# Tuning a helical minibinder against yeast Med31

The starting design was a 90-residue, four-helix minibinder set against a largely helical face of Med31, subunit 31 of the Mediator of RNA polymerase II transcription, from Saccharomycetales. All structures and binding effects here were predicted from computer models, not measured.

Target sequence: MEQPVQEDVLPTRWEVELEFVQSLANLNYLNYLAQNKYLDDLRFMSYLNYLYNYWSLPSNAKFLIYPNCLQILHLLLFSKDDYFKNHIVQREFADTFMNQMVENWQKDKI

Starting binder: SEEEEEEEEEEEIERLAAEKGLSYEEVLDVLLEVLEKGDKGLKKIYKEMADQRIAYIEKSIEAAEDDEERYFYSQALNRANAFLKYFANR

Modelled complex:
């Protein structure tokens, strides 16, 4: 009675983008992407810019459980001299920044 | 003013160009490549993030003040669970 096996329902594009954009809040995941040269791909970076613009609109941002992904995306796209993008490939940088981000988030009450 | 309208047109043009950057299939391929070819650490990170998000959503359902808020988080829970199952089967 294992049959028929239902085909997996693929998530919609909107659902994939929602999950993907929130995964960018995980700096270990960004480190993996950087090490595999996705951040050097102009098409991929253009797409990240689209995601930032789309999910930054309030009507779309309300669906984000982890809205801090937008802050990370902003750093990837707009940091001075591409500093964040060019350094996130370094594991020590990613670990250090993750610790600083958590600490600053806790201190953002200043 | 005409200058504000020109800035809005430039933003729309940039948005349209960004929308043409990667197709749906290319975005899905990026996620599948990372999910299927990522090491055990990356897959663990994905699962931990999904589990944490699910737990937060479940608490939000319990704390919901009205049916509209409860429905919102219930839909979010369904999406998160569906994606995690899709991810776990890959």
């Amino acid at each position: 009675m294992e049959q028929p096996v239902q085909e997996d329902v693929l998530p919609t594009r909107w659902e994939v983008e929602l999950e993907f954009v929130q995964s960018l809040a995980n700096l270990n995941y960004l480190n993996y992407l950087a090490q595999n040269k996705y951040l050097d791909d102009l098409r991929f970076m253009s797409y990240l810019n689209y995601l930032y613009n789309y999910w930054s609109l309030p009507s779309n941002a309300k669906f984000l459980i982890y809205p801090n992904c937008l802050q990370i995306l902003h750093l990837l796209l707009f940091s001075k001299d591409d500093y964040f993008k060019n350094h996130i490939v370094q594991r020590e940088f990613a670990d250090t920044f993750m610790n600083q981000m958590v600490e600053n988030w806790q201190k953002d009450k200043i | 003013s005409e200058e504000e309208e020109e800035e809005e047109e430039e933003e729309e043009i940039e948005r349209l160009a960004a929308e043409k950057g990667l197709s749906y299939e290319e975005v899905l391929d990026v996620l599948l490549e990372v999910l299927e070819k990522g090491d055990k650490g990356l897959k663990k990170i994905y699962k931990e993030m999904a589990d944490q998000r699910i737990a937060y959503i479940e608490k939000s359902i319990e704390a919901a003040e009205d049916d509209e808020e409860r429905y919102f988080y219930s839909q979010a829970l369904n999406r998160a669970n569906a994606f995690l199952k899709y991810f776990a089967n890959r």

Binder helix 2 laid V27, L28, V30, L31 and V34 on a patch including target V16, F20, Y38, F44 and Y47. Helix 3 ran past target Y29 and Y32 toward I65 and Y66, with binder R53 forming a salt bridge to target E19. Helix 4 covered target L10, P11, W14, L18 and F63.

All mutations were in the binder. Each variant was built on and compared with the reference, the best design up to that point.

## 1. E19S and V34A

With E19S and V34A, predicted binding was about unchanged, so the starting design remained the reference. In helix 1, serine reached target Y50, where glutamate had made no steady contact. In helix 2, V34 had touched target Y29, Y32, L33 and Y38; the smaller alanine kept only Y38, adding a backbone hydrogen bond to it. Gains and losses may have cancelled.

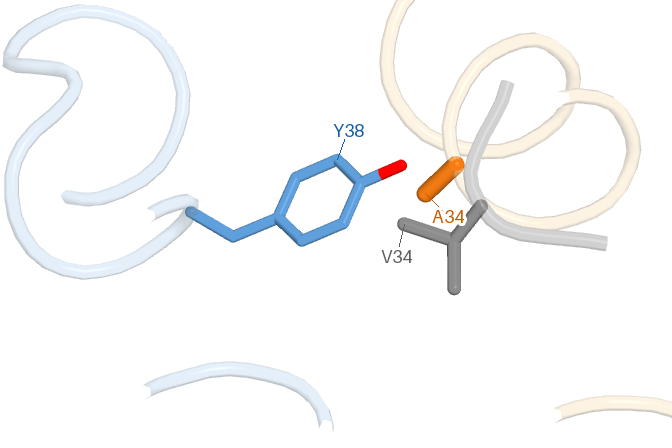
V34A beside target Y38, with the old side chain gray, the new one orange and target residues blue. Dashes in these pictures mark polar contacts in a single prediction; the text follows the consensus of the predictions, so the two can differ.

## 2. R53P

R53P made a poorer predicted binder and was dropped. The helix 3 arginine had paired with target E19 and leaned on target I65 and Y66, whereas the proline variant could not be docked reliably. Proline removes the charge and disrupts helical hydrogen bonding, and either could have been responsible.

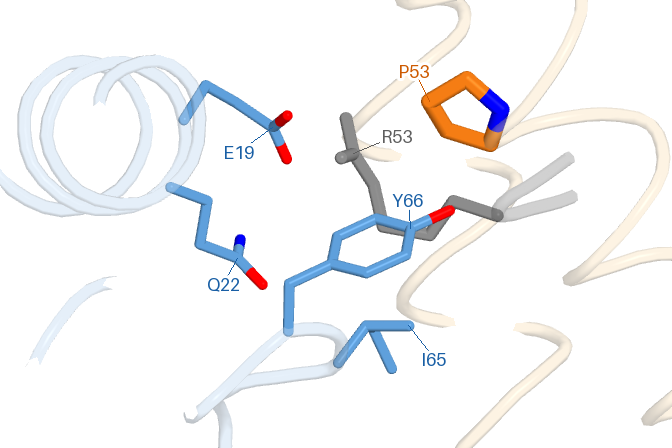
R53P with target E19, Q22, I65 and Y66.

## 3. E33Y and Y73W

Combining E33Y with Y73W gave a poorer predicted binder, and neither was kept. Binder E33 in helix 2 had hydrogen-bonded to target Y38, while binder Y73 in helix 4 only grazed target I65. The variant's placement was uncertain. Losing the carboxylate or adding ring bulk could explain the result, but the mutations cannot be separated here.

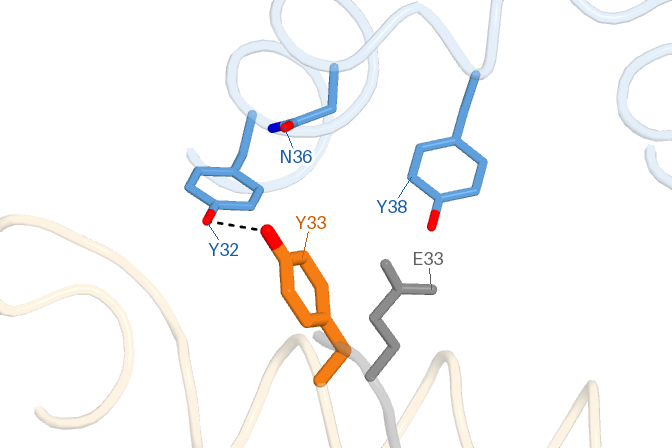
E33Y near target Y32, N36 and Y38.

## 4. Y24F and V30F

The Y24F and V30F variant was an equivalent predicted binder and was not adopted. Both sites lie in helix 2. Binder F24 lost tyrosine's hydrogen bond to the target P11 backbone, kept target T12 and R13, and added target V16. Binder F30 reached target F20 as well as Y38 and F44. The extra nonpolar contact may just have offset the lost bond.

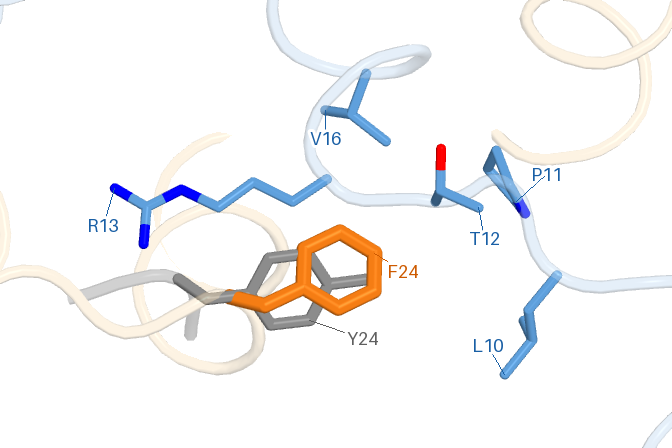
Y24F alongside target L10, P11, T12, R13 and V16.

## 5. V27A

V27A left predicted binding essentially where it was, and valine stayed. Both side chains rested against target Y47, suggesting that a single methyl group was enough at this helix 2 position.

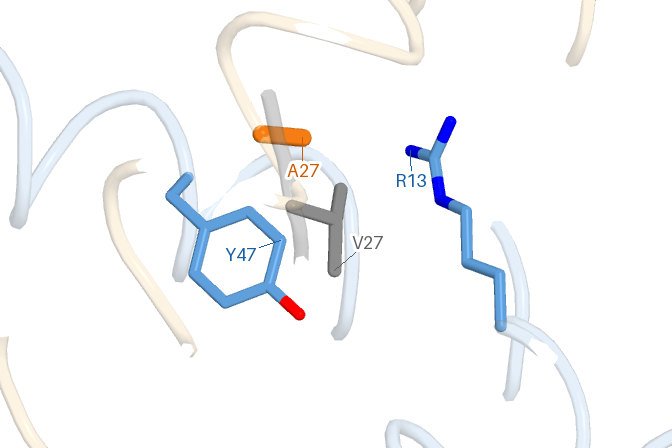
V27A with target R13 and Y47, the old binder overlaid on the new pose.

## 6. E9N and I45L

E9N together with I45L produced a better predicted binder, which became the reference. In helix 1, glutamate had lacked a steady partner, but asparagine lay against target W14, and nearby binder I13 picked up target Y50. In helix 3, position 45 switched from target N26 to N28. A neutral amide may suit the tryptophan surface better than a carboxylate, although neither mutation can be credited alone.

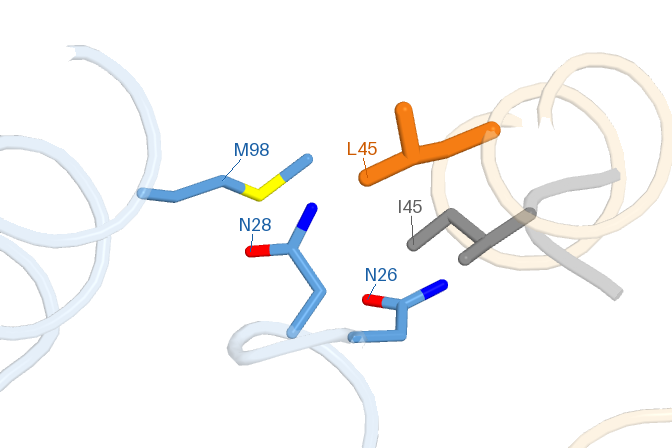
I45L near target N26, N28 and M98.

## 7. E33Q

On its own, E33Q was a poorer predicted binder, so glutamate was retained. In the reference, binder E33 hydrogen-bonded to target Y32 and Y38; the variant had no dependable docking arrangement. Glutamine is nearly the same size, so the charge probably mattered, a carboxylate being the stronger acceptor for tyrosine hydroxyls. That reading also fits variant 3.

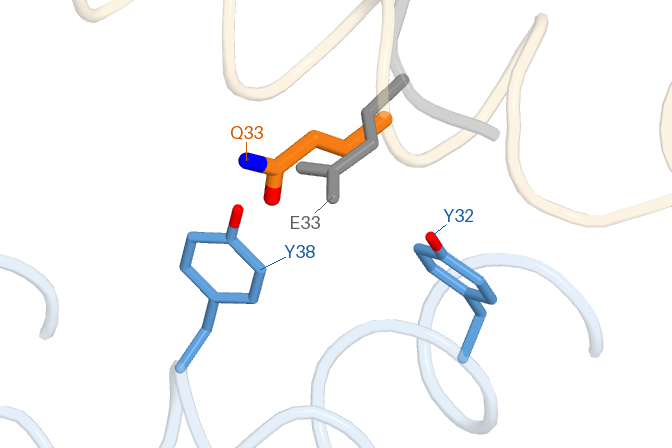
E33Q with target Y32 and Y38, the variant overlaid on the earlier pose.

## 8. E5H and Y73S

A poorer predicted binder came from E5H plus Y73S, and both were discarded. Binder E5 in helix 1 had formed a salt bridge with target K62, and binder Y73 now sat against target I65. No convincing pose emerged. Mostly neutral histidine would weaken the charge pairing and serine would cover less of the isoleucine, so either might have contributed.

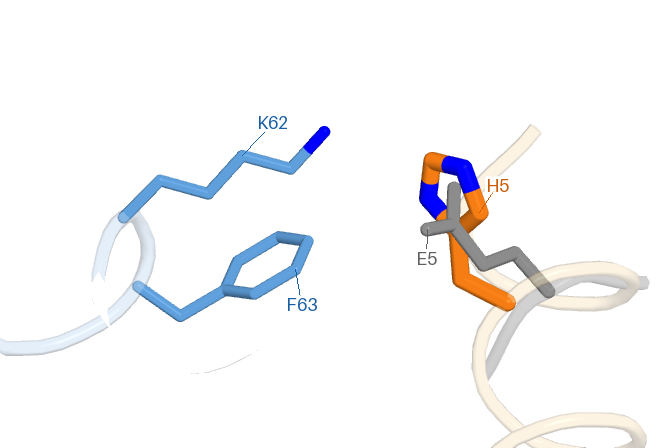
E5H beside target K62 and F63.

## 9. K20Q

K20Q was neither a better nor a poorer predicted binder, and the reference stood. The helix 1 lysine had lain against target Y50, while glutamine hydrogen-bonded to target N49 instead. This looked like an even trade of packing for a polar contact.

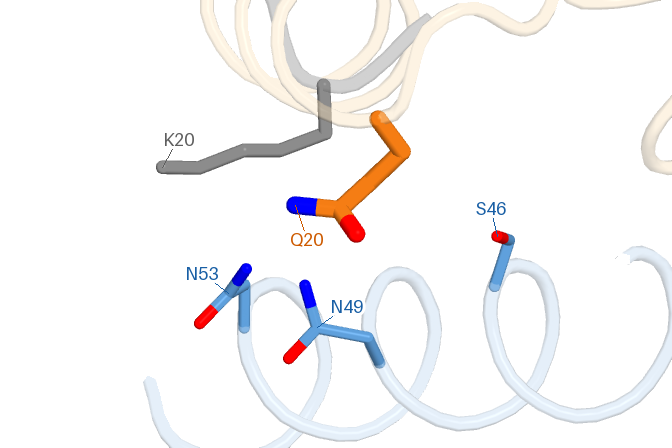
K20Q with target S46, N49 and N53, the old binder overlaid on the new pose.

## 10. L28D

L28D yielded a better predicted binder and was carried forward. Leucine in helix 2 had touched target V16, whereas aspartate formed a salt bridge with target R13. Elsewhere, binder N9 gained a hydrogen bond to target Y54, binder V30 reached target Y47 and binder V34 reached target F20, while binder L22 left target R43. Pairing with the arginine plausibly drove the gain, perhaps helped by this resettling.

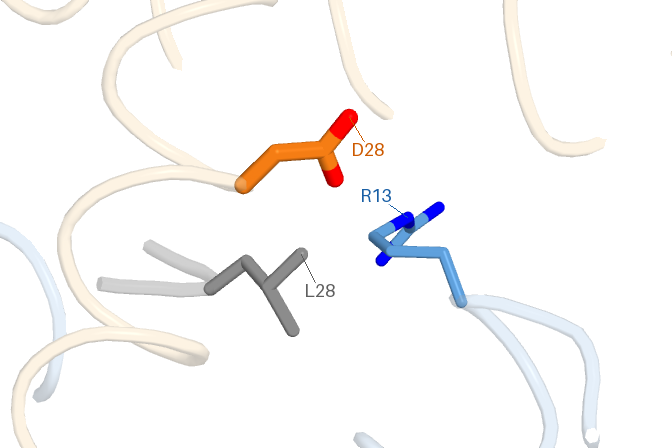
L28D and target R13, the old binder overlaid on the new pose.

## 11. D28L and R79L

D28L with R79L was a much poorer predicted binder and was rejected. Binder D28 had paired with target R13. Binder R79, in helix 4, had lain along target E15 and L18 and formed a salt bridge with target E19. Leucine can make neither charge pair, and no reliable pose was found. Because D28L simply undid the previous change, this was variant 6 plus R79L. Variant 6 had docked, which implicates the loss of arginine.

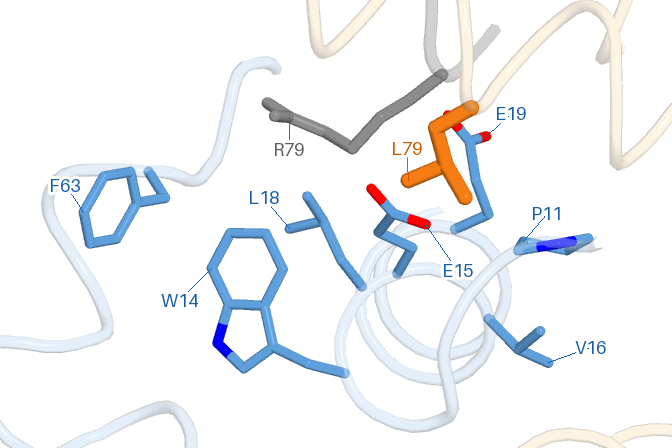
R79L among target W14, E15, L18, E19 and F63.

## 12. L31Y and R79K

Pairing L31Y with R79K gave a far poorer predicted binder, leaving the reference in place. Binder L31 in helix 2 had nestled among target V16, E17, F20 and Y47, and binder R79 had bridged to target E19. The new complex was too uncertain to read. Tyrosine may have crowded the pocket, or lysine, despite its charge, may have failed to replace arginine's broad hydrogen-bonding head.

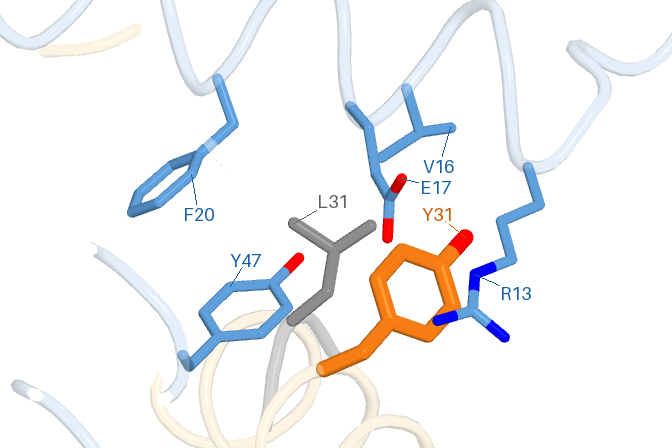
L31Y surrounded by target R13, V16, E17, F20 and Y47.

## 13. N9L and R79Q

The variant carrying N9L and R79Q was a much poorer predicted binder and was set aside. Binder N9 had touched target W14 and hydrogen-bonded to target Y54, which a leucine side chain cannot do. Glutamine at 79 could not preserve the salt bridge to target E19. Without a trustworthy pose, both losses remained possible causes.

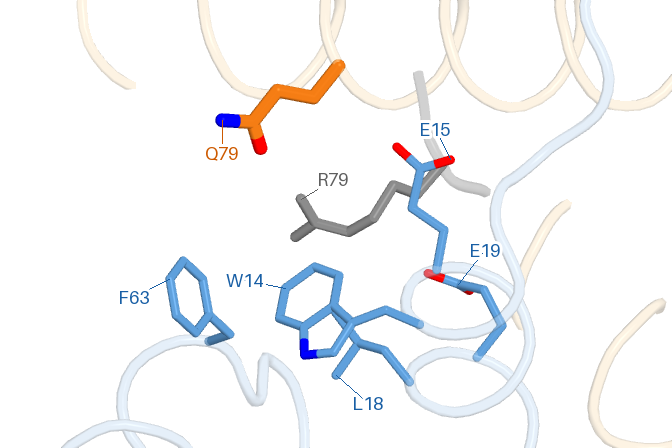
R79Q with target W14, E15, L18, E19 and F63, the variant overlaid on the earlier pose.

## 14. K20W and R79L

K20W plus R79L made a far poorer predicted binder, and neither was retained. Binder K20 had rested on target N49 and Y50, while R79L again removed a partner of target E19. The variant could not be positioned with confidence. Tryptophan may have been too bulky, but every variant lacking binder R79 had fared this badly, making that loss the likelier cause.

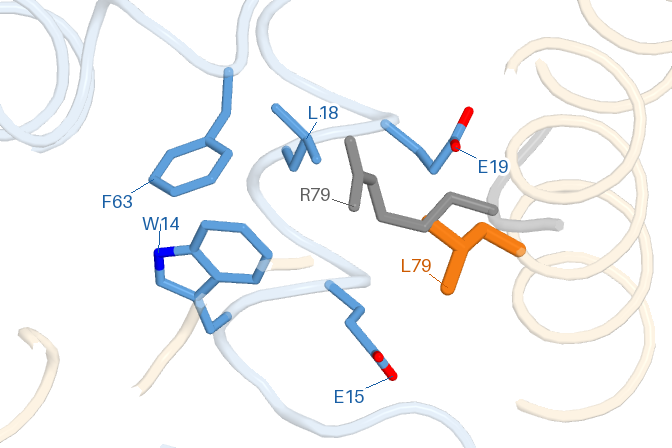
R79L facing target W14, E15, L18, E19 and F63.

## 15. Y56H

With Y56H, the design was a comparable predicted binder, and tyrosine was kept. The helix 3 tyrosine had covered target I65 and Y66. Histidine let go of I65 but stayed against Y66 and hydrogen-bonded to it, apparently making up for its smaller ring.

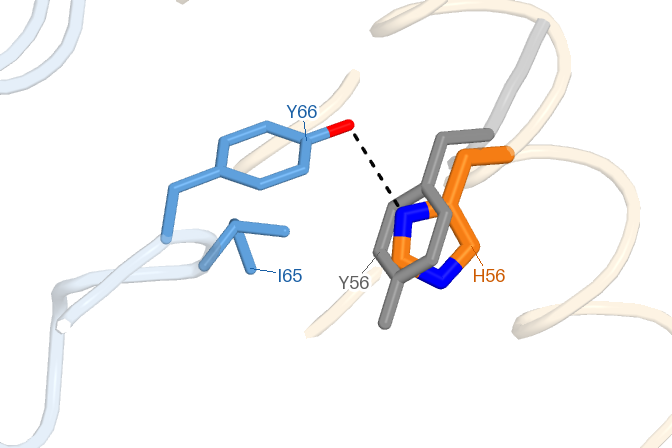
Y56H next to target I65 and Y66.

## 16. K37W and L45Q

K37W and L45Q resulted in a poorer predicted binder and were not kept. Binder K37 in helix 2 had only brushed target Y32 and Y38, and tryptophan found no steady partner. Binder L45 had come to lie on target Y29 and Y32, but glutamine kept only Y32, and binder Y46 lost its hydrogen bond to target Y29.

New contacts from binder Y24 to target R13 and binder R53 to target Q22 evidently did not compensate. A weaker hold on target Y29 is a plausible explanation, though K37W may have contributed.

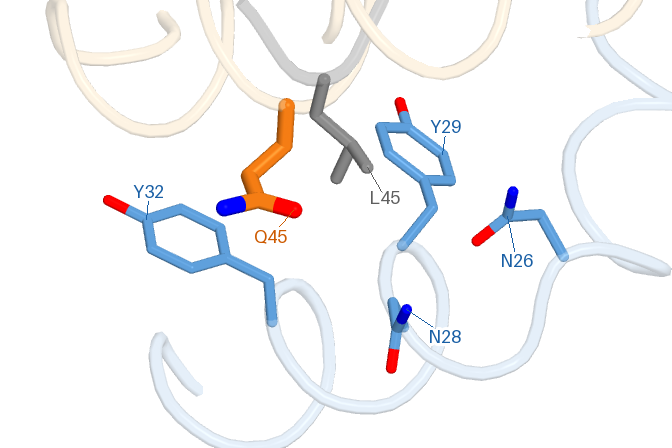
L45Q near target N26, N28, Y29 and Y32.

## 17. I13M and L16V

Introducing I13M and L16V gave a better predicted binder and a new reference. In helix 1, isoleucine had touched target Y50 and Y54, while methionine spanned target R13, W14, E17 and Y54. Valine kept leucine's contacts with target Y50, N53 and Y54. Binder K20 moved from target Y50 to hydrogen-bond with target N53, and binder N9 lost target Y54. Methionine's flexible reach may have helped, but it was never tested without the valine.

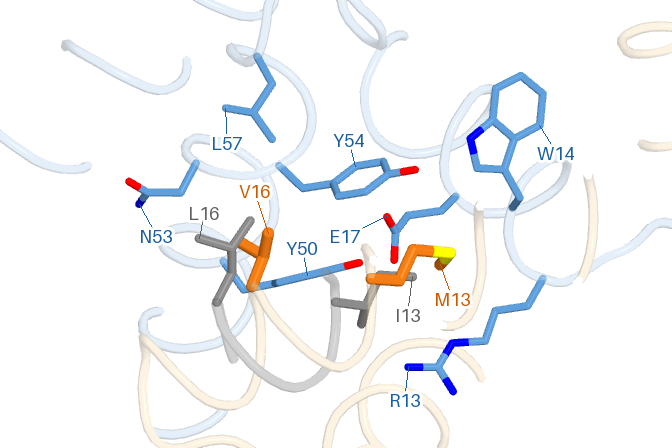
I13M and L16V with target R13, W14, E17, Y50, N53, Y54 and L57.

## 18. G38A

G38A was a better predicted binder and became the reference. Neither residue at this loop position touched the target steadily. Elsewhere, binder K20 regained target Y50 and binder D28 re-formed its salt bridge with target R13, while binder E33 approached the like-charged target D41. Binder E6, L31 and F83 lost target T12, F20 and V16, respectively. These mixed shifts do not clearly explain the gain; alanine may have stiffened the loop between helices 2 and 3.

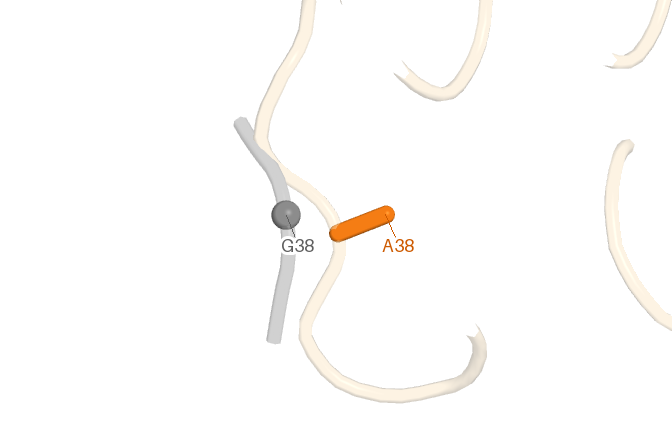
G38A, with no target residue close enough to be drawn.

## 19. L31V

L31V turned out to be a poorer predicted binder, so leucine stayed. Both residues touched target Y47, so the contacts do not explain the difference. Valine is shorter and less favorable in a helix; with variant 12, this suggests that leucine's size and shape suited the site.

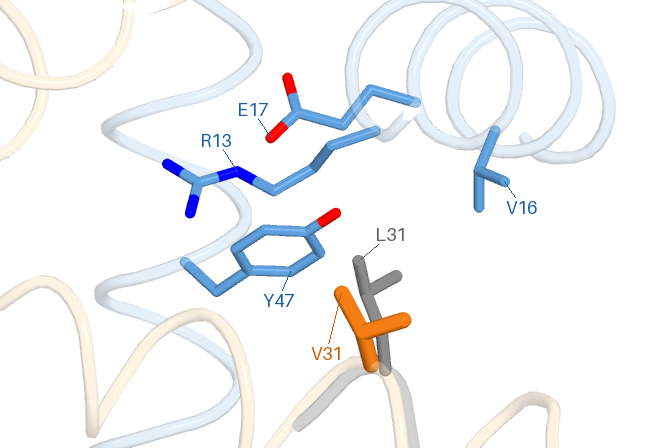
L31V near target R13, V16, E17 and Y47.

## What this target wants from a binder

The best design was variant 18, carrying E9N, I13M, L16V, L28D, G38A and I45L. It was a far better predicted binder than the start, with a confidently modelled interface.

Final binder: SEEEEEEENEEEMERVAAEKGLSYEEVDDVLLEVLEKADKGLKKLYKEMADQRIAYIEKSIEAAEDDEERYFYSQALNRANAFLKYFANR

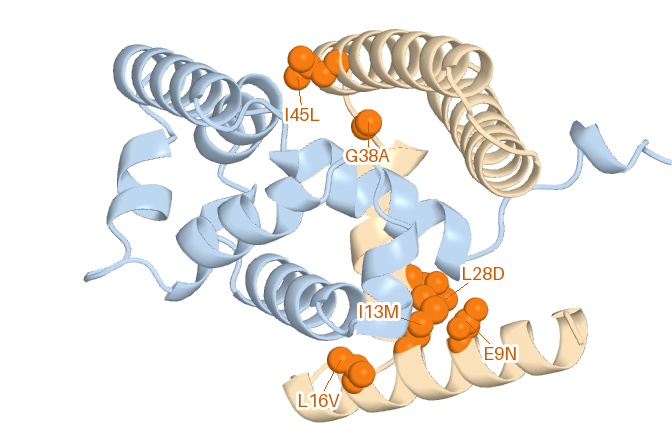
The final complex, with the target pale blue, the binder pale orange and the side chains that differ from the start as orange spheres.

The predictions favor complementary charges at a few sites: binder R53 and R79 against target E19, and binder D28 against target R13. They also favor glutamate at binder position 33, which ended up paired with target R43 despite the nearby target D41.

Around these, they favor medium-sized nonpolar side chains on the target's aromatic rings: binder L31 on target Y47, and binder L45 on target Y29 and Y32. Helix 1 did best with N9, M13 and V16 along target W14, Y50 and Y54, although those residues arrived in double mutations. Away from the contact surface, alanine was preferred to glycine at binder position 38.

Binder positions 20, 24, 27, 30, 34 and 56 tolerated some substitutions without predicted gain. The changes to avoid, on these predictions, are replacing binder R79, putting proline at 53, neutralizing E33 and shortening L31. Tyrosine at 31, glutamine at 45 and replacements of Y73 also deserve caution, though each was tested only alongside another mutation.